Designing a minibinder against an invasion associated locus B protein

A phenylalanine, set on a strand just after two glycines, offers the only aromatic ring at this binding site. It belongs to our target, an invasion associated locus B family protein from unclassified Hyphomicrobiales.

The target sequence, possibly one domain of the protein: MHNTSLFRTACAALALIVAPSTAWSQSEPYGQPVGGWTFNQTPEGGAIKCRAILKSGNQTYVMGGSTSGGSFYVSVNAGNIAKGQYPGSSLVLASGNRNVTVTSDGGRMWFQLVDFDMEKVAQEGAFVLNVRLKNGGFGGGEMTLNKAAPKALDRLFECIQSNGG

The starting binder, 71 residues long: MSQEEKKKKAKYTTEIDGFKFYVLPDPKKEGRLIIIHELPSGEPSELHAYAKSLEELEELLRSIVEIVKAN

All structures and binding effects described here are computed, and none is measured.

That phenylalanine is F138. At the start, the binder's fourth strand runs past it, with S45, H48 and Y50 hydrogen bonding to target F138, N130 and N97, respectively. The binder's third strand and second helix also reach the target. Each round makes replacements in the baseline, the best binder so far.

What happens if we make E46R and L47V on the fourth strand? E46 only grazes target F138, while L47 rests against target N130 and F138.

Result: The pair is predicted to weaken binding, and the binder cannot be placed reliably. Valine may be too short to cover the ring, though the charge reversal could also matter.

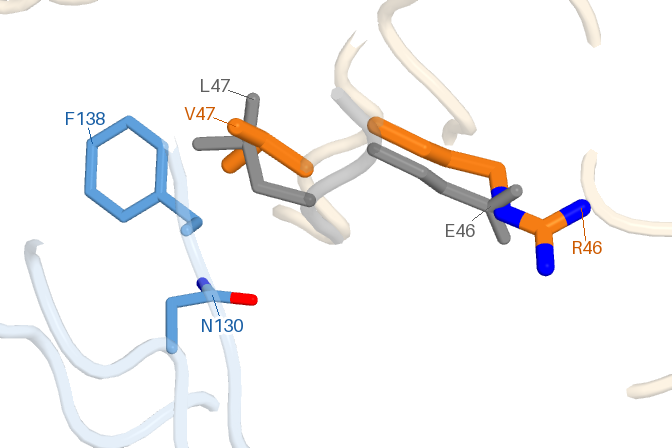
L47V and E46R near target N130 and F138, with old side chains gray, new ones orange and target residues blue. In every panel, a dashed line is a polar contact in that particular model; the text counts only contacts that most of the models share.

How about L39F with I64L? L39, on the third strand, lies over target G136 and G137, and I64, on the second helix, touches target F138.

Result: The design scores about level with the baseline, which stays. F39 covers the same glycines, while L64 makes a backbone hydrogen bond to target R132 in place of the ring contact. Glycines leave their backbone exposed, which may suit either leucine or a flat ring.

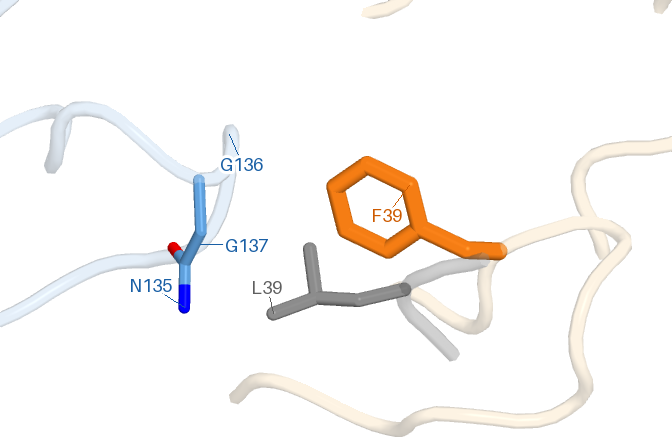
L39F near target N135, G136 and G137, with the old binder laid onto the new pose.

What do you expect from K28F and S45E? K28, in a loop, brushes target E142. S45 sits against target G137 and hydrogen bonds to the backbone of F138.

Result: This variant scores far below the baseline and has no dependable pose. A small serine can approach a backbone closely, where a longer, charged glutamate may not fit, but the lost lysine could contribute too.

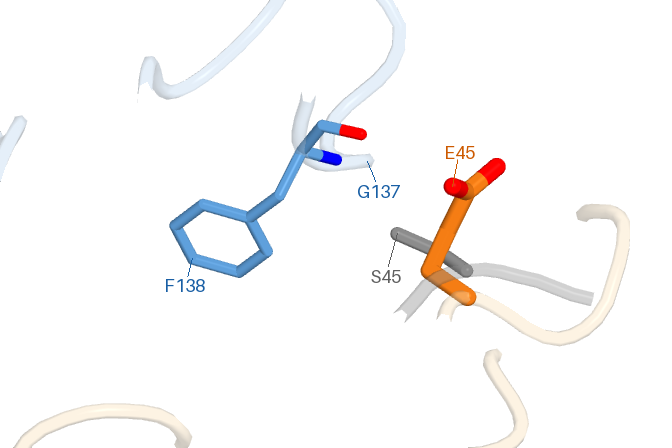
S45E beside target G137 and F138.

Suppose we combine E43L, P44L and I67Q: which way does the prediction move? E43 and P44, on the fourth strand, have no lasting target contact, while I67, on the second helix, leans on target R132.

Result: The combination is predicted to strengthen binding and becomes the baseline. Q67 hydrogen bonds to R132, and binder H37 gains a hydrogen bond to the backbone of target G136. An amide plausibly suits arginine better than a hydrocarbon does. Neither leucine settles on the target, though removing proline might help the strand form.

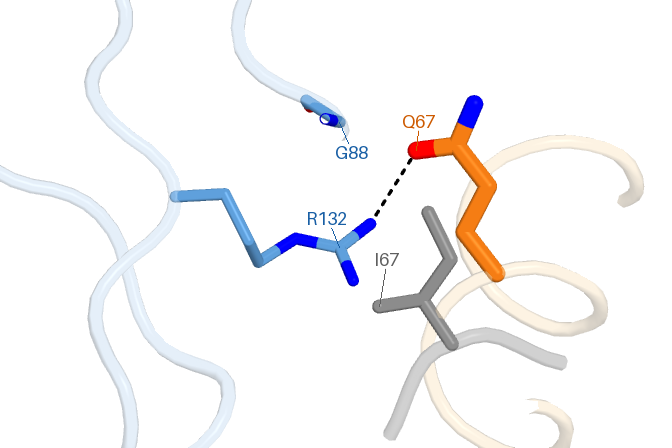
I67Q with target G88 and R132.

What follows from K29E, L39A and I64L? The loop residue K29 just reaches target E142, L39 covers the target's glycine pair, and I64 meets target F138.

Result: We expect a much weaker binder, and no trustworthy pose emerges. Since I64L was tolerated alongside L39F, suspicion falls on alanine leaving the glycines uncovered, or on glutamate repelling E142.

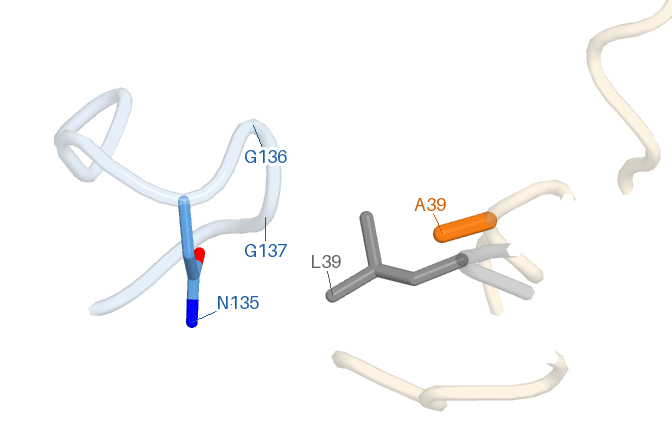
L39A near target N135, G136 and G137.

How does the binder fare with R32V and V68Y? R32, on the third strand, touches target V128 and forms a salt bridge with E142. V68, on the second helix, now only skims target R132 and G136.

Result: It scores far below the baseline. Y68 lies against R132 and G136, but V32 hardly reaches E142. Binder K29 pairs with that glutamate, while binder D26 brings a like charge close, and the hydrogen bonds from H37 to target G136 and Y50 to target N97 disappear. Losing the arginine may unsettle the interface, although the bulky tyrosine could also shift it.

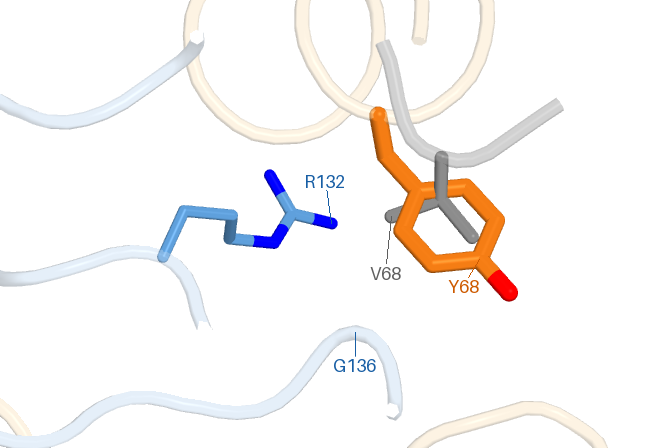
V68Y beside target R132 and G136.

What about K28Q, K29I and Y50G together? In this baseline K28 forms a salt bridge with target E142, which K29 touches lightly. Y50 spreads over target V92, L93 and A94, its backbone bonded to N97.

Result: These replacements are predicted to weaken binding greatly, leaving the pose uncertain. Glycine gives up side-chain packing and tends to loosen strands, and the loop loses positive charge near E142. Either could be responsible.

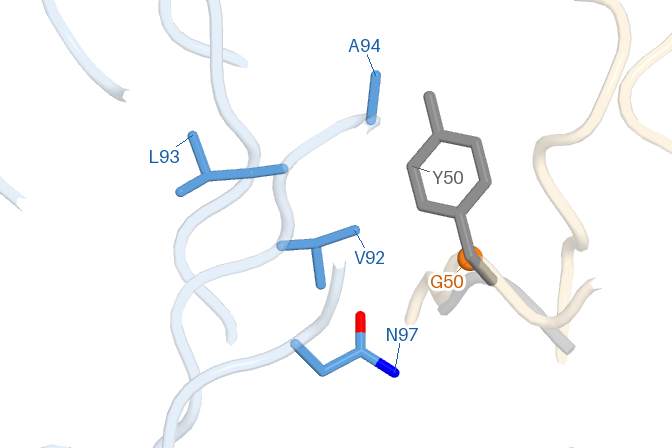
Y50G with target V92, L93, A94 and N97.

Where does L39F land when paired with K28E? L39 lies on target G136 and G137, and K28 pairs with target E142.

Result: The variant scores below the baseline. F39 extends its contact to target N135, but E28 has no stable partner, and binder H37 loses its bond to G136. Because L39F appeared in a neutral round, the broken salt bridge is the likelier cause.

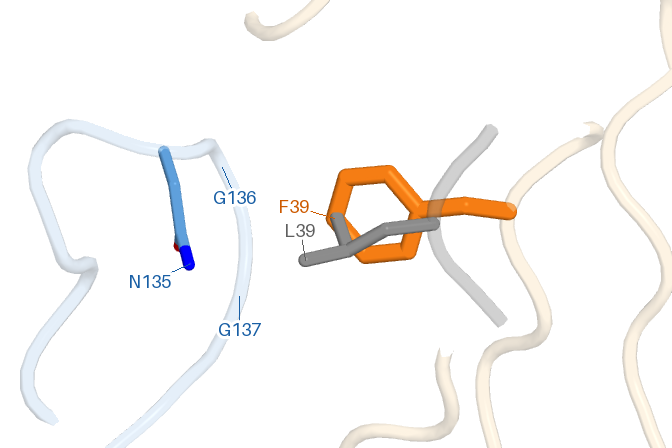
L39F alongside target N135, G136 and G137.

What would L43G and L47F do to the fourth strand? L43 makes no consistent target contact, whereas L47 sits on target N130 and F138.

Result: The design is expected to be a weaker binder. F47 keeps both neighbours, and binder H37 now touches F138 but loses its bond to target G136, while binder I64 loses contact with F138. The larger ring may crowd this cluster, or glycine may make the strand too flexible.

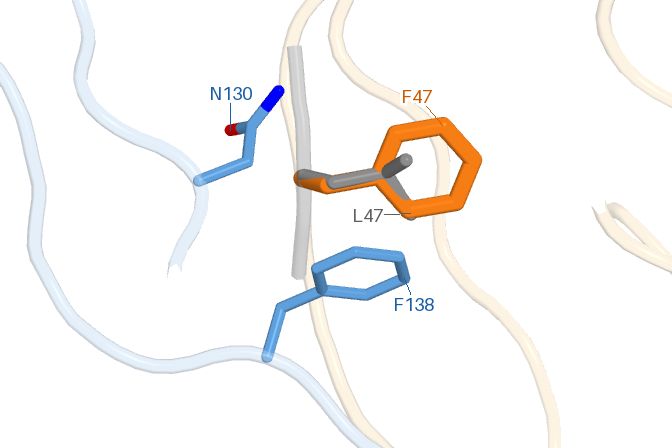
L47F near target N130 and F138.

And R32D with A49V? R32 contacts target V128 and pairs with E142, while A49, on the fourth strand, lightly meets target V92 and N97.

Result: Binding is predicted to weaken sharply, with no reliable placement of the binder. Aspartate would face a negative charge where arginine found a partner. Both rounds that remove R32 fare badly, which suggests that it matters, although neither changes it alone.

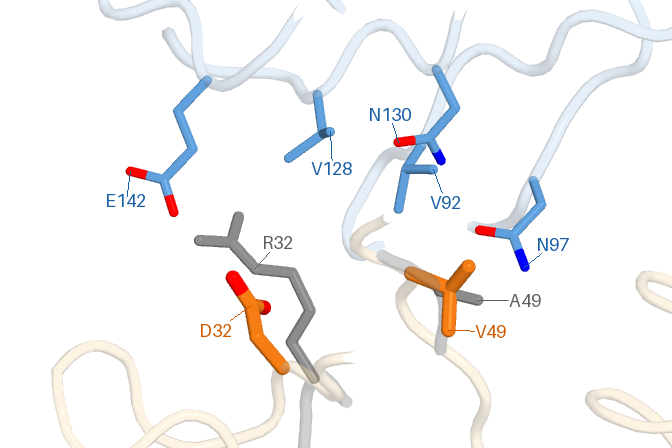
R32D and A49V with target V92, N97, V128, N130 and E142.

What if two histidines change, through H37L and H48F? H37, on the third strand, hydrogen bonds to the backbone of target G136. H48 rests on target V128 and bonds through its own backbone to N130.

Result: This design scores above the baseline and takes its place. L37 nestles against target F138, F48 keeps the contacts of H48, and binder V68 settles onto G136. Nonpolar side chains probably suit F138 and V128 better, and a backbone bond can survive a change of side chain. We cannot divide the credit between the two.

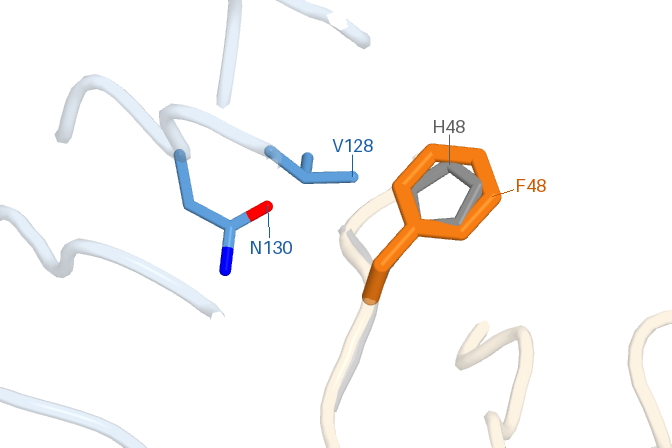
H48F beside target V128 and N130.

How do L39Q and F48W compare with that? L39 now touches target G136, and F48 meets target V128 and N130.

Result: Predicted binding is essentially unchanged, so neither is kept. Q39 stays on G136 and hydrogen bonds to the backbones of target N135 and G136. W48 preserves the old contacts, while binder V68 leaves G136. The new bonds may merely repay the cost of taking an amide out of water.

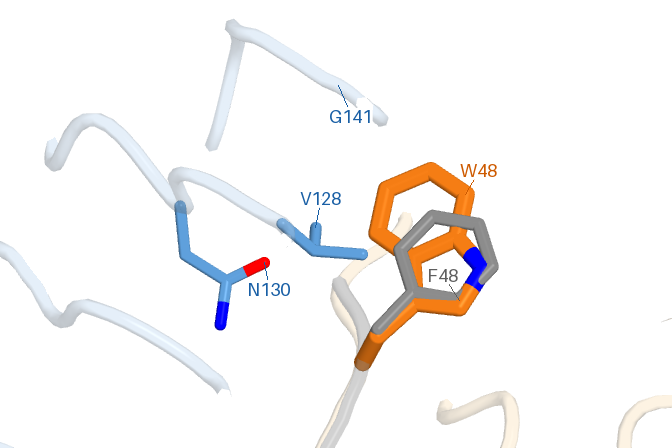
F48W near target V128, N130 and G141.

What do V68E and N71E bring to the binder's far end? V68 lies against target G136, and the terminal N71 grazes target P87 and R132.

Result: The variant scores about the same, and the baseline stands. E68 keeps its G136 contact and hydrogen bonds to the backbone of target G137, and E71 forms a salt bridge with R132. Competition from water may leave these polar contacts with little net value.

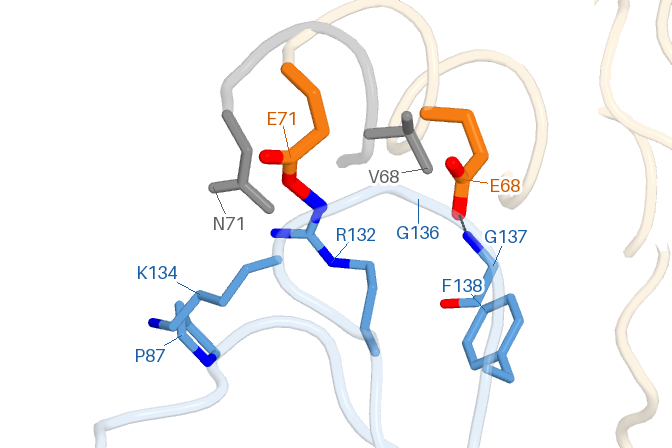
V68E and N71E with target P87, R132, K134, G136, G137 and F138.

What is your guess for Y12F and A51V? Y12 is on the first strand and A51 in a loop just past the fourth, and neither has a persistent target contact.

Result: The pair is predicted to strengthen binding and is carried forward. Neither new residue holds onto the target, so the contacts do not explain the gain.

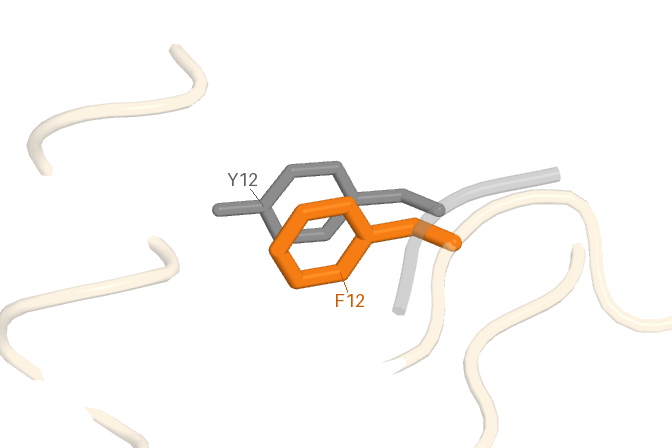
Y12F, with no target residue close enough to be drawn.

Which way do L43N and L47M take us? L43 now brushes target N135, and L47 still rests on target N130 and F138.

Result: The design scores below the baseline, although both new residues keep the same contacts, leaving the cause unclear. Valine, phenylalanine and methionine at 47 have each appeared in a losing round, so leucine's shape may fit best, but each came with another replacement.

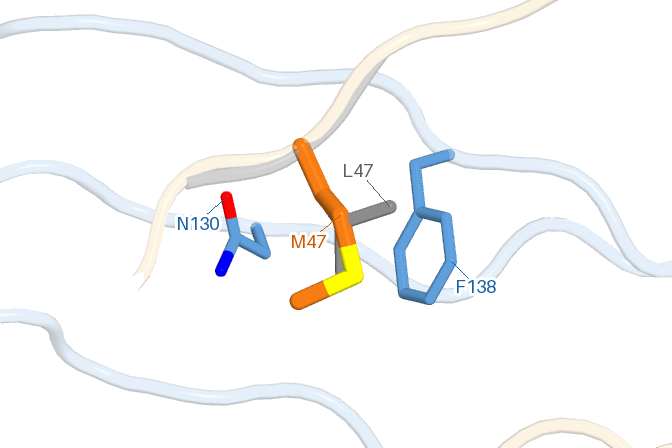
L47M beside target N130 and F138.

What comes of L43A and Y50M? L43 is in faint contact with target N135, and Y50 covers target V92, L93 and A94 while its backbone bonds to N97.

Result: This is expected to be a stronger binder, and it becomes the baseline. A43 has no regular target contact. M50 retains the bond to N97 and lies on target A94 and G96. Flexible methionine may follow this surface of small residues better than a rigid ring, though alanine may also contribute.

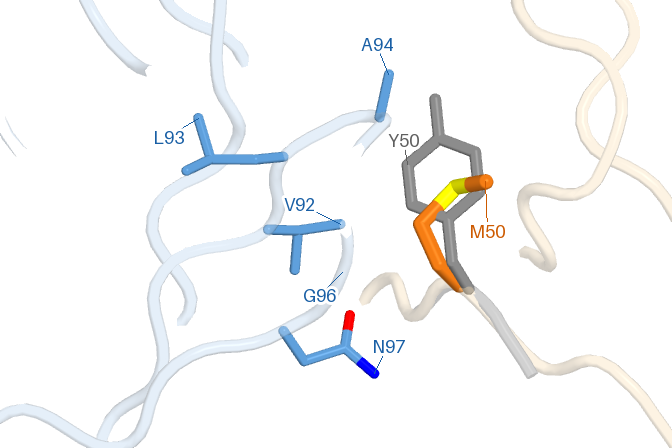
Y50M with target V92, L93, A94, G96 and N97.

That design is the best overall. It carries Y12F, H37L, E43A, P44L, H48F, Y50M, A51V and I67Q, scores far above the start, and has a confidently predicted interface.

Its sequence: MSQEEKKKKAKFTTEIDGFKFYVLPDPKKEGRLIIILELPSGALSELFAMVKSLEELEELLRSIVEQVKAN

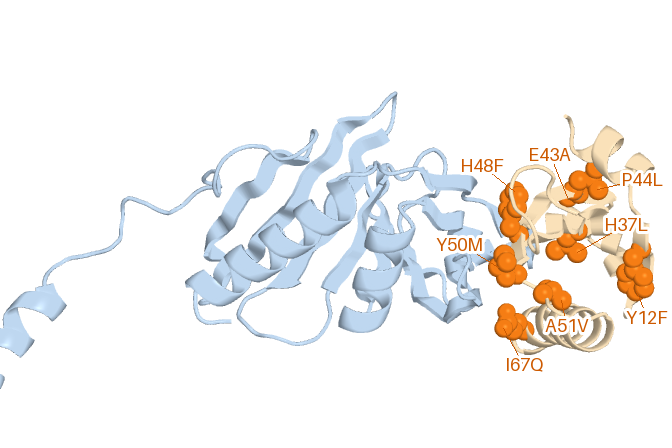
The final complex, with the target pale blue, the binder pale orange and side chains that differ from the start as orange spheres.

So what does this target want from a binder? The predictions favor a strand that hydrogen bonds along the site, with a small serine at binder position 45 meeting the backbone of target F138, and the backbones of positions 48 and 50 meeting target N130 and N97. They favor aliphatic side chains around F138, here binder L37, L47 and I64, along with an aromatic residue at 48 against target V128 and methionine at 50 over target A94 and G96. Binder position 39 appears to need enough bulk to cover target G136, with leucine, phenylalanine and glutamine all seemingly tolerated.

For the target's charged residues, the predictions favor binder R32 and K28 opposite E142, and a hydrogen-bonding glutamine at 67 opposite R132. Extra polar contacts from positions 39, 68 and 71 bring no evident gain. Since the replacements always came in groups, the warnings are inferences: avoid removing or reversing positive charge near target E142, putting a long acidic side chain at 45, cutting 39 or 50 down to a tiny residue, or exchanging the leucine at 47.